Side-chain changes in a minibinder against a four helix bundle protein

The target was a four helix bundle protein from Gammaproteobacteria.

Target sequence: MSSEGATIRSYRDLVAWQQAMRLVESVYALVSLLPADERFGLASQLRRSAVSIPSNIAEGHARESTKEFIRYIAIARGSLAELETQLELMSRLKMTEAGQLDQTLSCCDELGRILRGLRKSLDNKLEAAHQ

Starting binder sequence: QSPFARLMASLSFKEVLFVFNTLHFEEVRRGGGSSSSGESSEEWEEELNEYLESEEAVRLARRALAAAQ

Predicted complex (target, then binder):
Amino acid sequence: MSSEGATIRSYRDLVAWQQAMRLVESVYALVSLLPADERFGLASQLRRSAVSIPSNIAEGHARESTKEFIRYIAIARGSLAELETQLELMSRLKMTEAGQLDQTLSCCDELGRILRGLRKSLDNKLEAAHQ
Amino acid sequence: QSPFARLMASLSFKEVLFVFNTLHFEEVRRGGGSSSSGESSEEWEEELNEYLESEEAVRLARRALAAAQ
Repeated sequence: MSSEGATIRSYRDLVAWQQAMRLVESVYALVSLLPADERFGLASQLRRSAVSIPSNIAEGHARESTKEFIRYIAIARGSLAELETQLELMSRLKMTEAGQLDQTLSCCDELGRILRGLRKSLDNKLEAAHQ
Repeated sequence: QSPFARLMASLSFKEVLFVFNTLHFEEVRRGGGSSSSGESSEEWEEELNEYLESEEAVRLARRALAAAQ
């Protein structure tokens, strides 16, 4: 029996983790476009918020517990909201040119959908345990 | 309780994750996950929920699990 392909062997196989890693890459690319005098403030916060997302997905998966994973997914979603707020701040403060946020915002949207769907699958597993 | 919820309850932690990955890739392949279409996140979430609980998704999940054995 082949154990490769779509088989989940580690957090690295999770679509949520993979997309979170792509979001981190997009955030780092975005902050590299900022003037040097902005790199220590909001840019540092953006990187920190972004890195927290795949970190919590990986940690939650490593606990091998549906209930624990739901908790870590909630933390990851919180970091995503924080990142989205920081991106909105960049836009409102006119720290970026038109279109510069598009890729990163698209990654946020995709990850948000993935995390909501994953959470629903995990909720359904716990909810059915009441029967 | 929906057939999707009953299926999830019967699965191990790793099997739930495998099923979610499978269903996500199938939804993306069908074009239902495209965010460039201008759909609001609320509309997309409702569509995702409907797909996950559909008979089609449950059938796919069961076939994928059987093939992985």

All structures and binding outcomes described here were computed predictions, and none was measured.

Trial 1 introduced Met8Arg into helix 1 of the starting binder, where methionine lay against target Asn124 and Lys125. The calculation strongly disfavored the change, so the starting design remained the parent, meaning the best design so far. The variant could not be placed reliably on the target, possibly because arginine brought a positive charge close to that of Lys125.

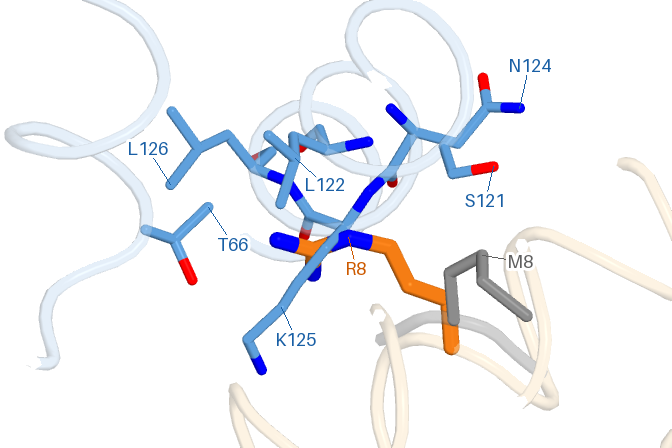
Met8Arg laid onto the parent's pose, with the old side chain gray, the new one orange and target residues, including Asn124 and Lys125, blue. Dashes in these pictures mark polar contacts in a single prediction; the discussion ignores those that don't recur across predictions.

Trial 2 made Asn21Met in binder helix 2. The asparagine had touched target Val15 and hydrogen-bonded to the backbone of Asp13 and Val15. The change was expected to reduce affinity greatly, and no dependable binding mode emerged. Methionine lacks the amide that paired with the target backbone, and probably left those polar groups unsatisfied.

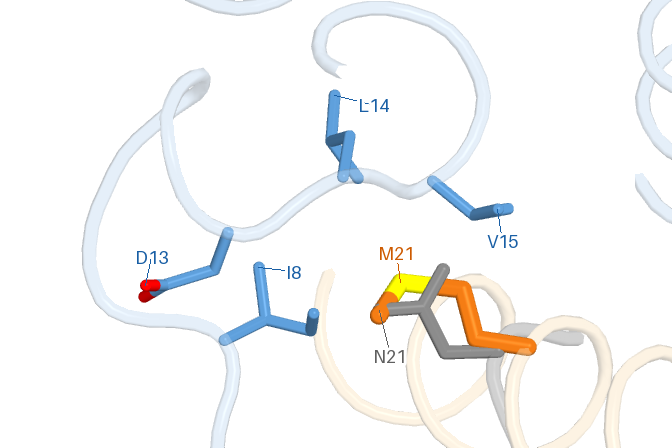
Asn21Met laid onto the parent's pose beside target Asp13, Leu14 and Val15.

In trial 3, Trp44Gln replaced a ring in binder helix 3 that rested on target Arg113. The calculation favored this variant, which became the parent. Glutamine only grazed target Glu110 and Arg113, while binder Ser41 gained a contact with target Asp109. A smaller, polar side chain may have let the helix settle better against this charged patch.

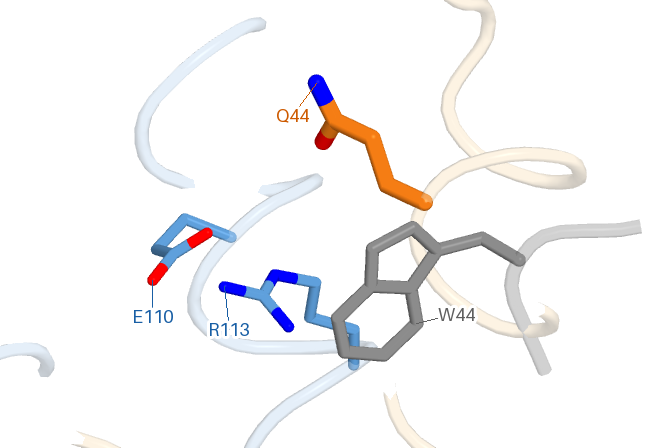
Trp44Gln with target Glu110 and Arg113.

Trial 4 tested Val28Ile in binder helix 2, where valine made marginal contact with target Arg113. The change was expected to reduce affinity and was dropped. Isoleucine had no consistent contact with the target, and so small a difference in contacts did not explain the loss.

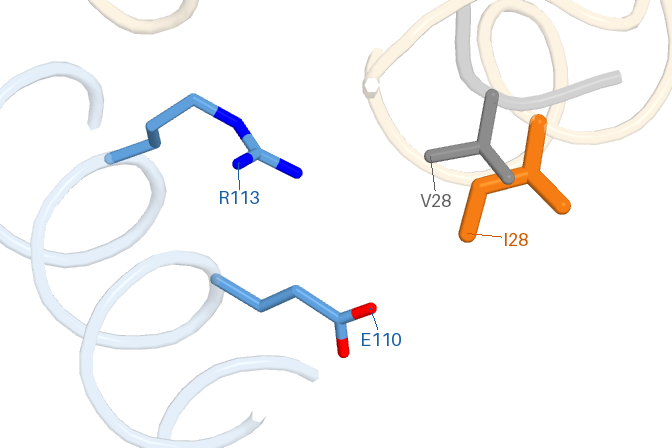
Val28Ile with target Glu110 and Arg113.

Trial 5 combined Leu11Ser, in the loop after binder helix 1, with Asn49Phe in helix 3. Leu11 had made a backbone hydrogen bond to target Lys125, and Asn49 had brushed target Arg116, Gly117 and Lys120. The pair was heavily disfavored and gave no trustworthy complex. Serine may have loosened the loop, or phenylalanine may have fitted poorly among the charged side chains.

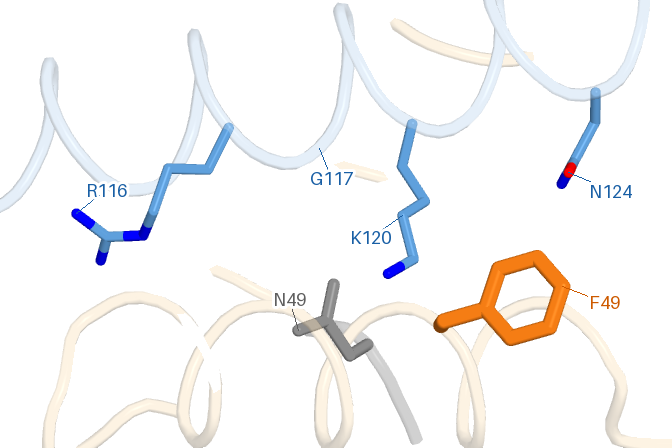
Asn49Phe near target Arg116, Gly117 and Lys120.

Trial 6 paired Leu17Met in binder helix 2 with Ala68Ile in helix 4. Leu17 had nestled against target Leu14 and Phe69, whereas Ala68 had no stable target contact. A large loss of affinity was expected, and the binder's placement became uncertain. A disturbed hydrophobic fit at position 17 was plausible, although an effect of Ile68 on the binder's fold could not be excluded.

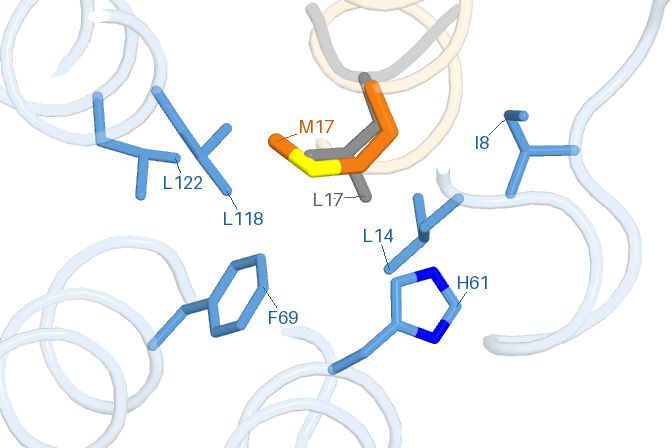
Leu17Met among target Ile8, Leu14 and Phe69.

Trial 7 made His24Tyr in binder helix 2, where histidine contacted target Val15 and Ile114. This change was strongly favored by the calculation and was carried forward. Tyrosine kept both contacts and also reached target Glu110, forming a hydrogen bond, while binder Gln44 gained a backbone hydrogen bond to target Arg113. The longer aromatic side chain apparently suited a hydrophobic patch with a carboxylate at its edge.

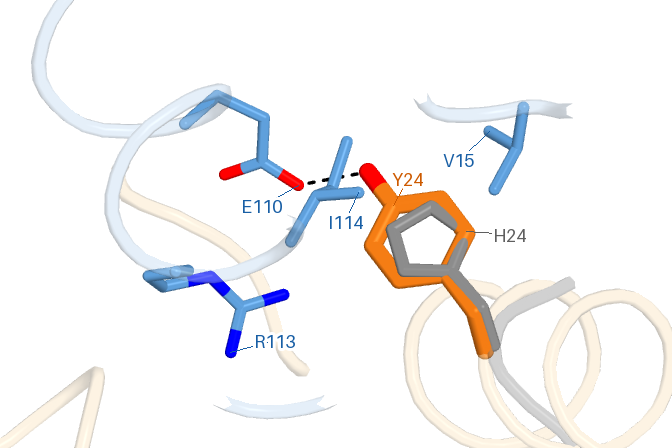
His24Tyr with target Val15, Glu110 and Ile114.

In trial 8, Phe25Leu in binder helix 2 accompanied Leu52Glu in helix 3. The old residues had touched target Val15 and Gly117, respectively. The calculation strongly disfavored the variant, and the binder shifted on the target. Leu25 contacted target Val15 and Ile114, while Glu52 formed a salt bridge with target Lys120 and a hydrogen bond to Asn124. However, binder Phe4, Phe13 and Phe20 lost their respective contacts with target Ser121, Leu122 and Val15. The new interactions probably failed to repay the disrupted packing.

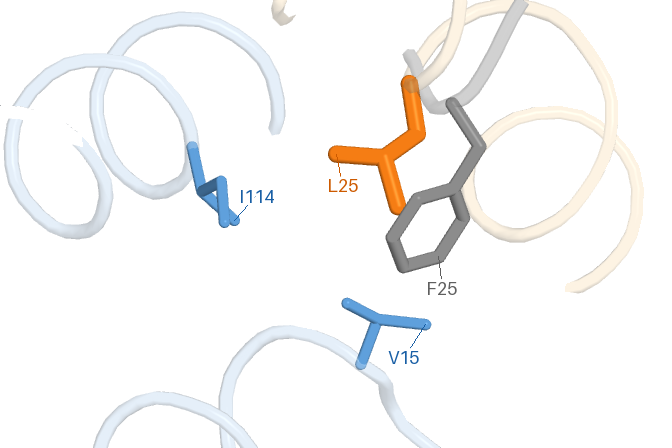
Phe25Leu beside target Val15 and Ile114, with the parent laid onto the new pose.

Trial 9 introduced Lys14Met and Asn21Phe into binder helix 2. Lys14 had only skimmed target Ile8, while Asn21 contacted target Ile8 and Val15 and bonded to the backbone of Asp13 and Val15. Affinity was expected to fall sharply, and no convincing bound arrangement was found. Loss of the amide was the likely cause, as in trial 2, though the changes were not separated.

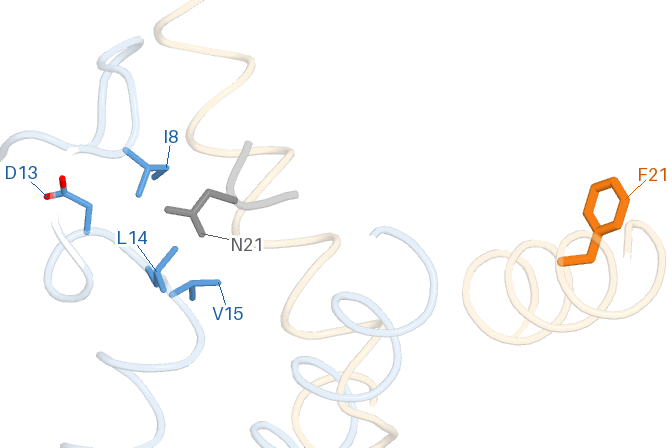
Asn21Phe laid onto the parent's pose near target Ile8, Asp13 and Val15.

Trial 10 made Phe18Asp and Phe25Asn, removing rings in binder helix 2 that lay on target Ala6 and Val15, respectively. The pair was neither favored nor disfavored, and the parent was retained. Asp18 contacted target Ile8 and hydrogen-bonded to its backbone, while Asn25 scarcely reached Val15. Either the rings contributed little, or the new bond offset their loss.

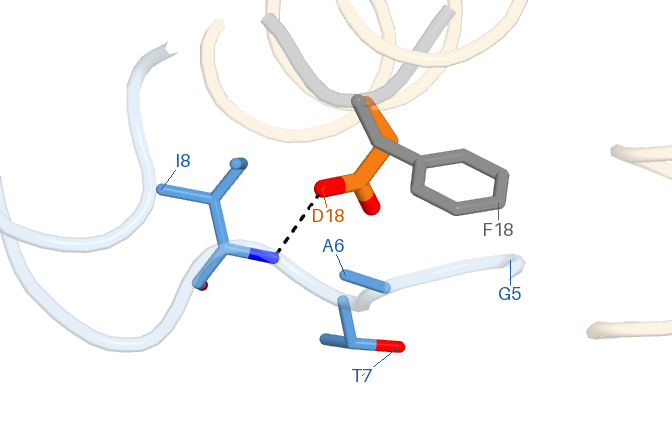
Phe18Asp with target Ala6, Thr7 and Ile8.

Trial 11 tested Leu17Phe, at a binder position surrounded by target Ile8, Leu14 and Phe69. The change was disfavored by a wide margin and left the binding mode unresolved. Although hydrophobic, the rigid ring was probably too bulky for the space that leucine filled.

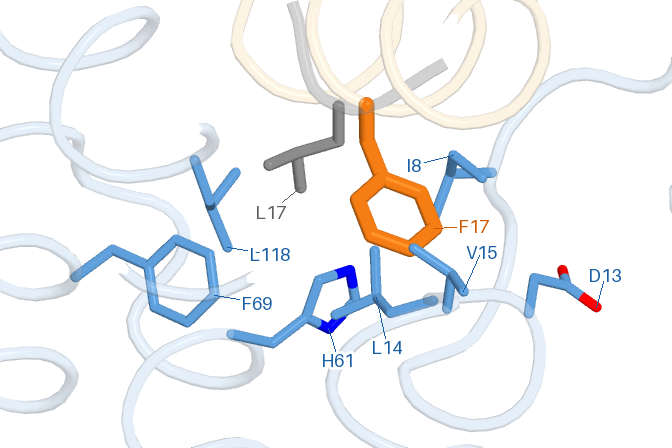
Leu17Phe laid onto the parent's pose among target Ile8, Leu14 and Phe69.

Trial 12 combined Phe13Thr and Phe18Glu in binder helix 2. Phe13 had spread across target His61, Glu64, Ser65, Thr66, Phe69 and Leu122, and Phe18 had touched target Ala6. Expected affinity was about the same, and neither change was kept. Thr13 hydrogen-bonded to target Thr66, while Glu18 contacted target Thr7 and Ile8 and bonded to the Ile8 backbone. Polar interactions seemed able to stand in for aromatic packing here.

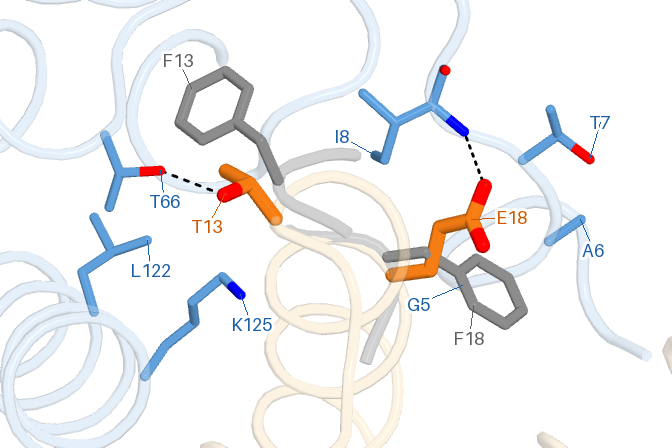
Phe13Thr and Phe18Glu with target Thr7, Ile8 and Thr66.

In trial 13, Leu17Met and Asn21Ser altered the binder leucine that met target Ile8, Leu14 and Phe69 and the asparagine that bonded to target Asp13 and Val15. The calculation heavily disfavored the combination and could not position the binder with confidence. Serine was probably too short to reproduce the amide's bonds, and methionine may have added to the loss.

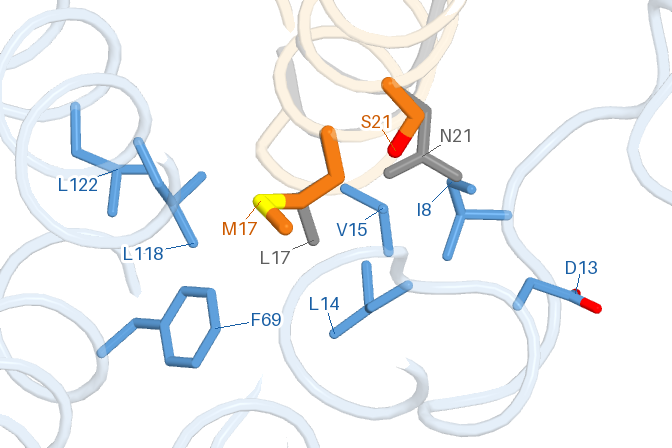
Leu17Met and Asn21Ser laid onto the parent's pose near target Asp13, Leu14, Val15 and Phe69.

Trial 14 made Phe18Leu, where the binder's ring lay on target Ala6. The calculation showed no clear preference, so the parent stood. Leucine kept that contact, suggesting that it did not require a ring. Elsewhere, binder Ser34 gained hydrogen bonds to target Glu110, and binder Glu45 lost contact with target Arg113.

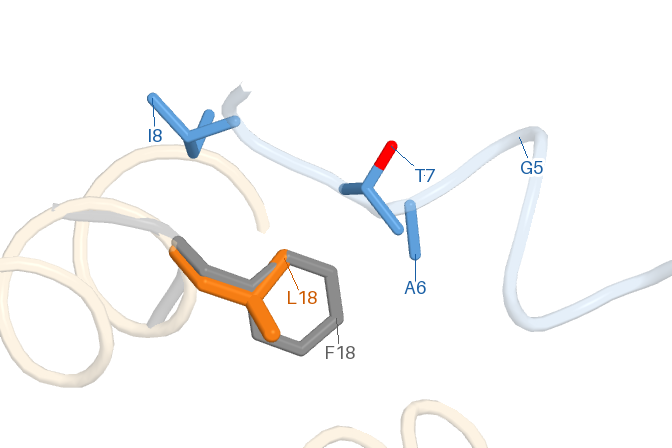
Phe18Leu with target Ala6, Thr7 and Ile8.

Trial 15 introduced Phe13Asp, replacing the binder ring that covered target His61, Glu64, Ser65, Thr66, Phe69 and Leu122. It was expected to reduce affinity severely, and no reliable complex was obtained. Because threonine had been tolerated in trial 12, the likely problem was a negative charge placed near target Glu64 and against hydrophobic side chains.

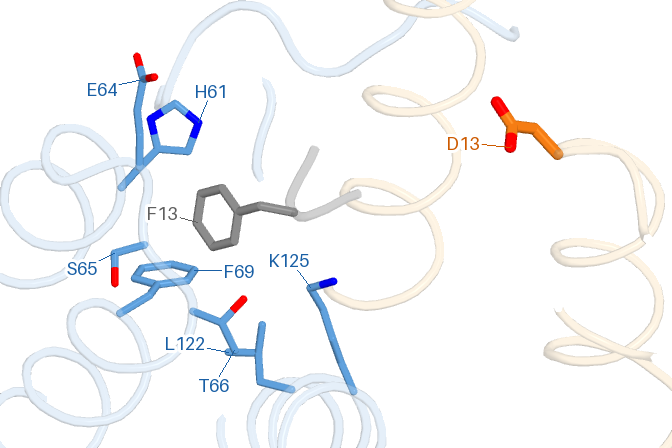
Phe13Asp laid onto the parent's pose near target Glu64, Thr66 and Phe69.

Trial 16 made Phe13Thr alone, removing the same ring from the same target patch. The change was essentially neutral in the calculation and was not adopted. Threonine again hydrogen-bonded to target Thr66, which may have compensated for the lost packing without help from binder Glu18.

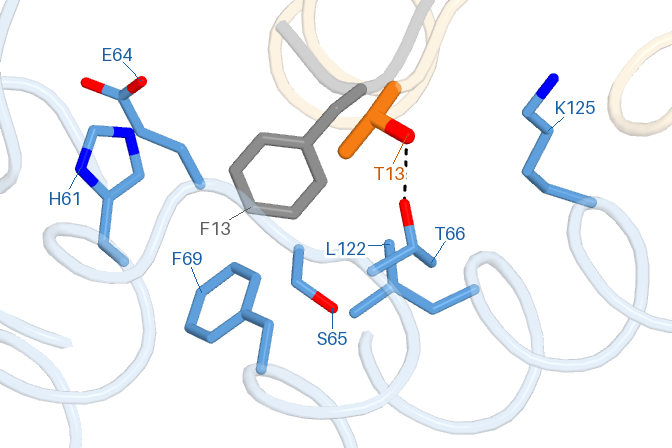
Phe13Thr with target Glu64, Thr66 and Phe69.

Trial 17 paired Phe25Glu with Glu27Trp in binder helix 2. Phe25 had rested on target Val15, and Glu27 had formed a salt bridge with target Arg113. Together they were expected to enhance affinity, and both entered the parent. Glu25 still contacted Val15, and Trp27 only grazed Arg113. Binder Gln44 exchanged its backbone hydrogen bond to Arg113 for a side-chain one, while binder Tyr24 and Asn49 lost packing against target Glu110 and Lys120, respectively. These contacts did not clearly explain the gain, and neither change could be credited alone.

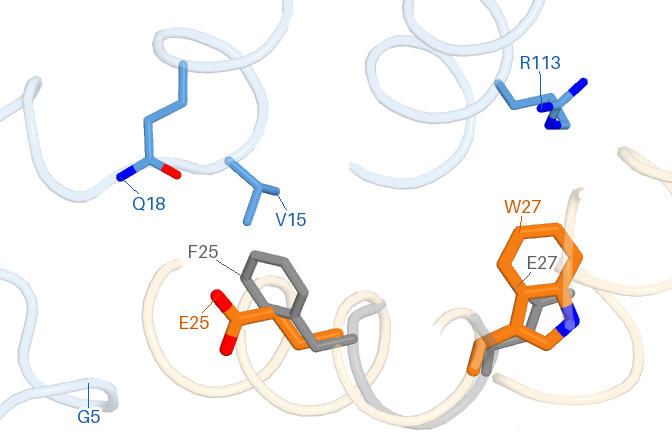
Phe25Glu and Glu27Trp with target Val15 and Arg113.

Trial 18 tested Phe18Trp, where the binder's phenylalanine now touched target Ala6 and Thr7. Expected affinity hardly moved, and the parent was kept. Tryptophan extended the contact to target Ile8, but extra packing on this loop appeared to be worth little.

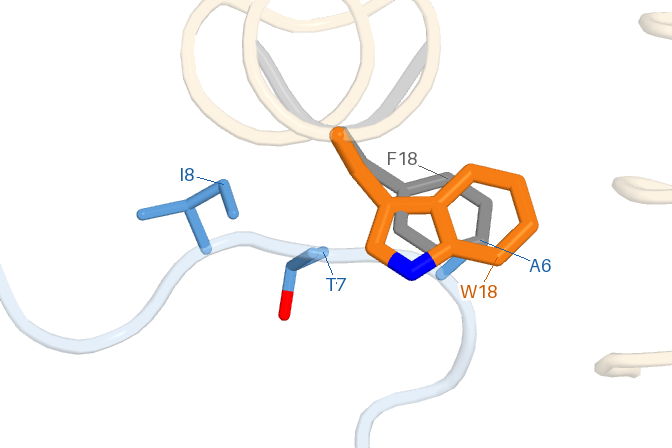
Phe18Trp with target Ala6, Thr7 and Ile8.

Trial 19 made Ser41Glu in binder helix 3, where serine contacted target Asp109. The calculation neither favored nor disfavored the change, which was not retained. Glutamate formed salt bridges with target Arg113 and Arg116 but sat close to the like charge of Asp109, and binder Gln44 and Glu45 lost interactions with Arg113. The gains and losses probably cancelled.

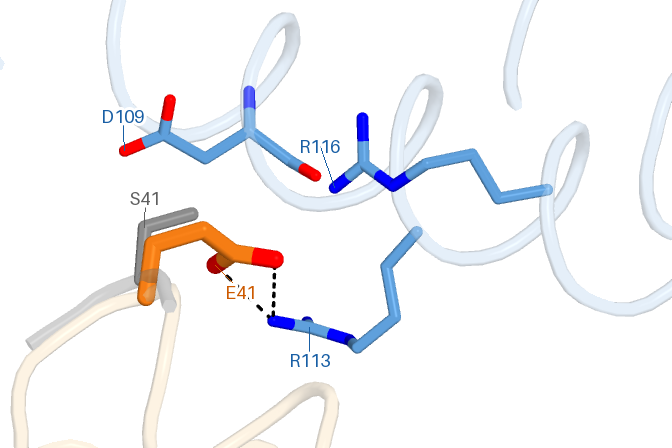
Ser41Glu with target Asp109, Arg113 and Arg116.

The best design overall came from trial 17 and carried Trp44Gln, His24Tyr, Phe25Glu and Glu27Trp. It was strongly favored over the starting binder, and its interface was predicted with confidence.

Final binder sequence: QSPFARLMASLSFKEVLFVFNTLYEEWVRRGGGSSSSGESSEEQEEELNEYLESEEAVRLARRALAAAQ

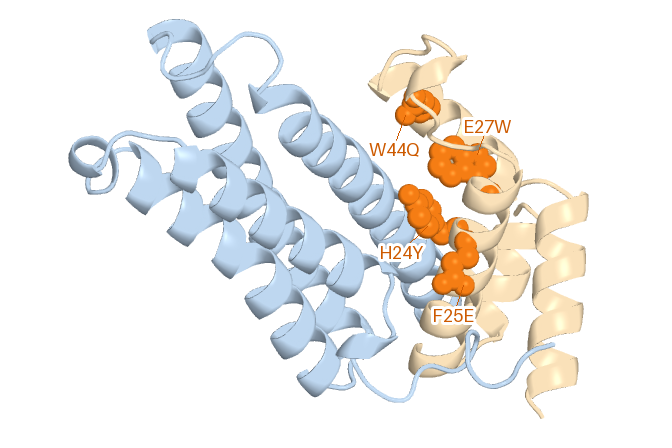
The whole final complex, with the target pale blue, the binder pale orange and side chains that differ from the start as orange spheres.

Taken together, the predictions favored an interface built around binder helix 2. They preferred the amide of Asn21 against the backbone of target Asp13 and Val15, a leucine-sized side chain at position 17 against target Leu14 and Phe69, and tyrosine at position 24 to cover target Val15 and Ile114 while bonding to Glu110. Binder Phe20, which was never varied, lay against target Val15, Ile114, Gly117 and Leu118. On the flanking binder helices, methionine was preferred to arginine at position 8 and glutamine to tryptophan at position 44, while the untested Glu45 and Glu53 paired with target Arg116 and Lys120.

The predictions allowed more freedom at binder position 13, which accepted phenylalanine or threonine, and at position 18, which tolerated varied side chains. Glu25 and Trp27 were favored as a pair. The features to avoid in the binder, according to the calculation, were loss of the amide at position 21, a bulky ring at 17, a negative charge at 13, a positive charge at 8 and, less severely, isoleucine at 28. Added salt bridges brought no predicted benefit where existing contacts were lost in exchange.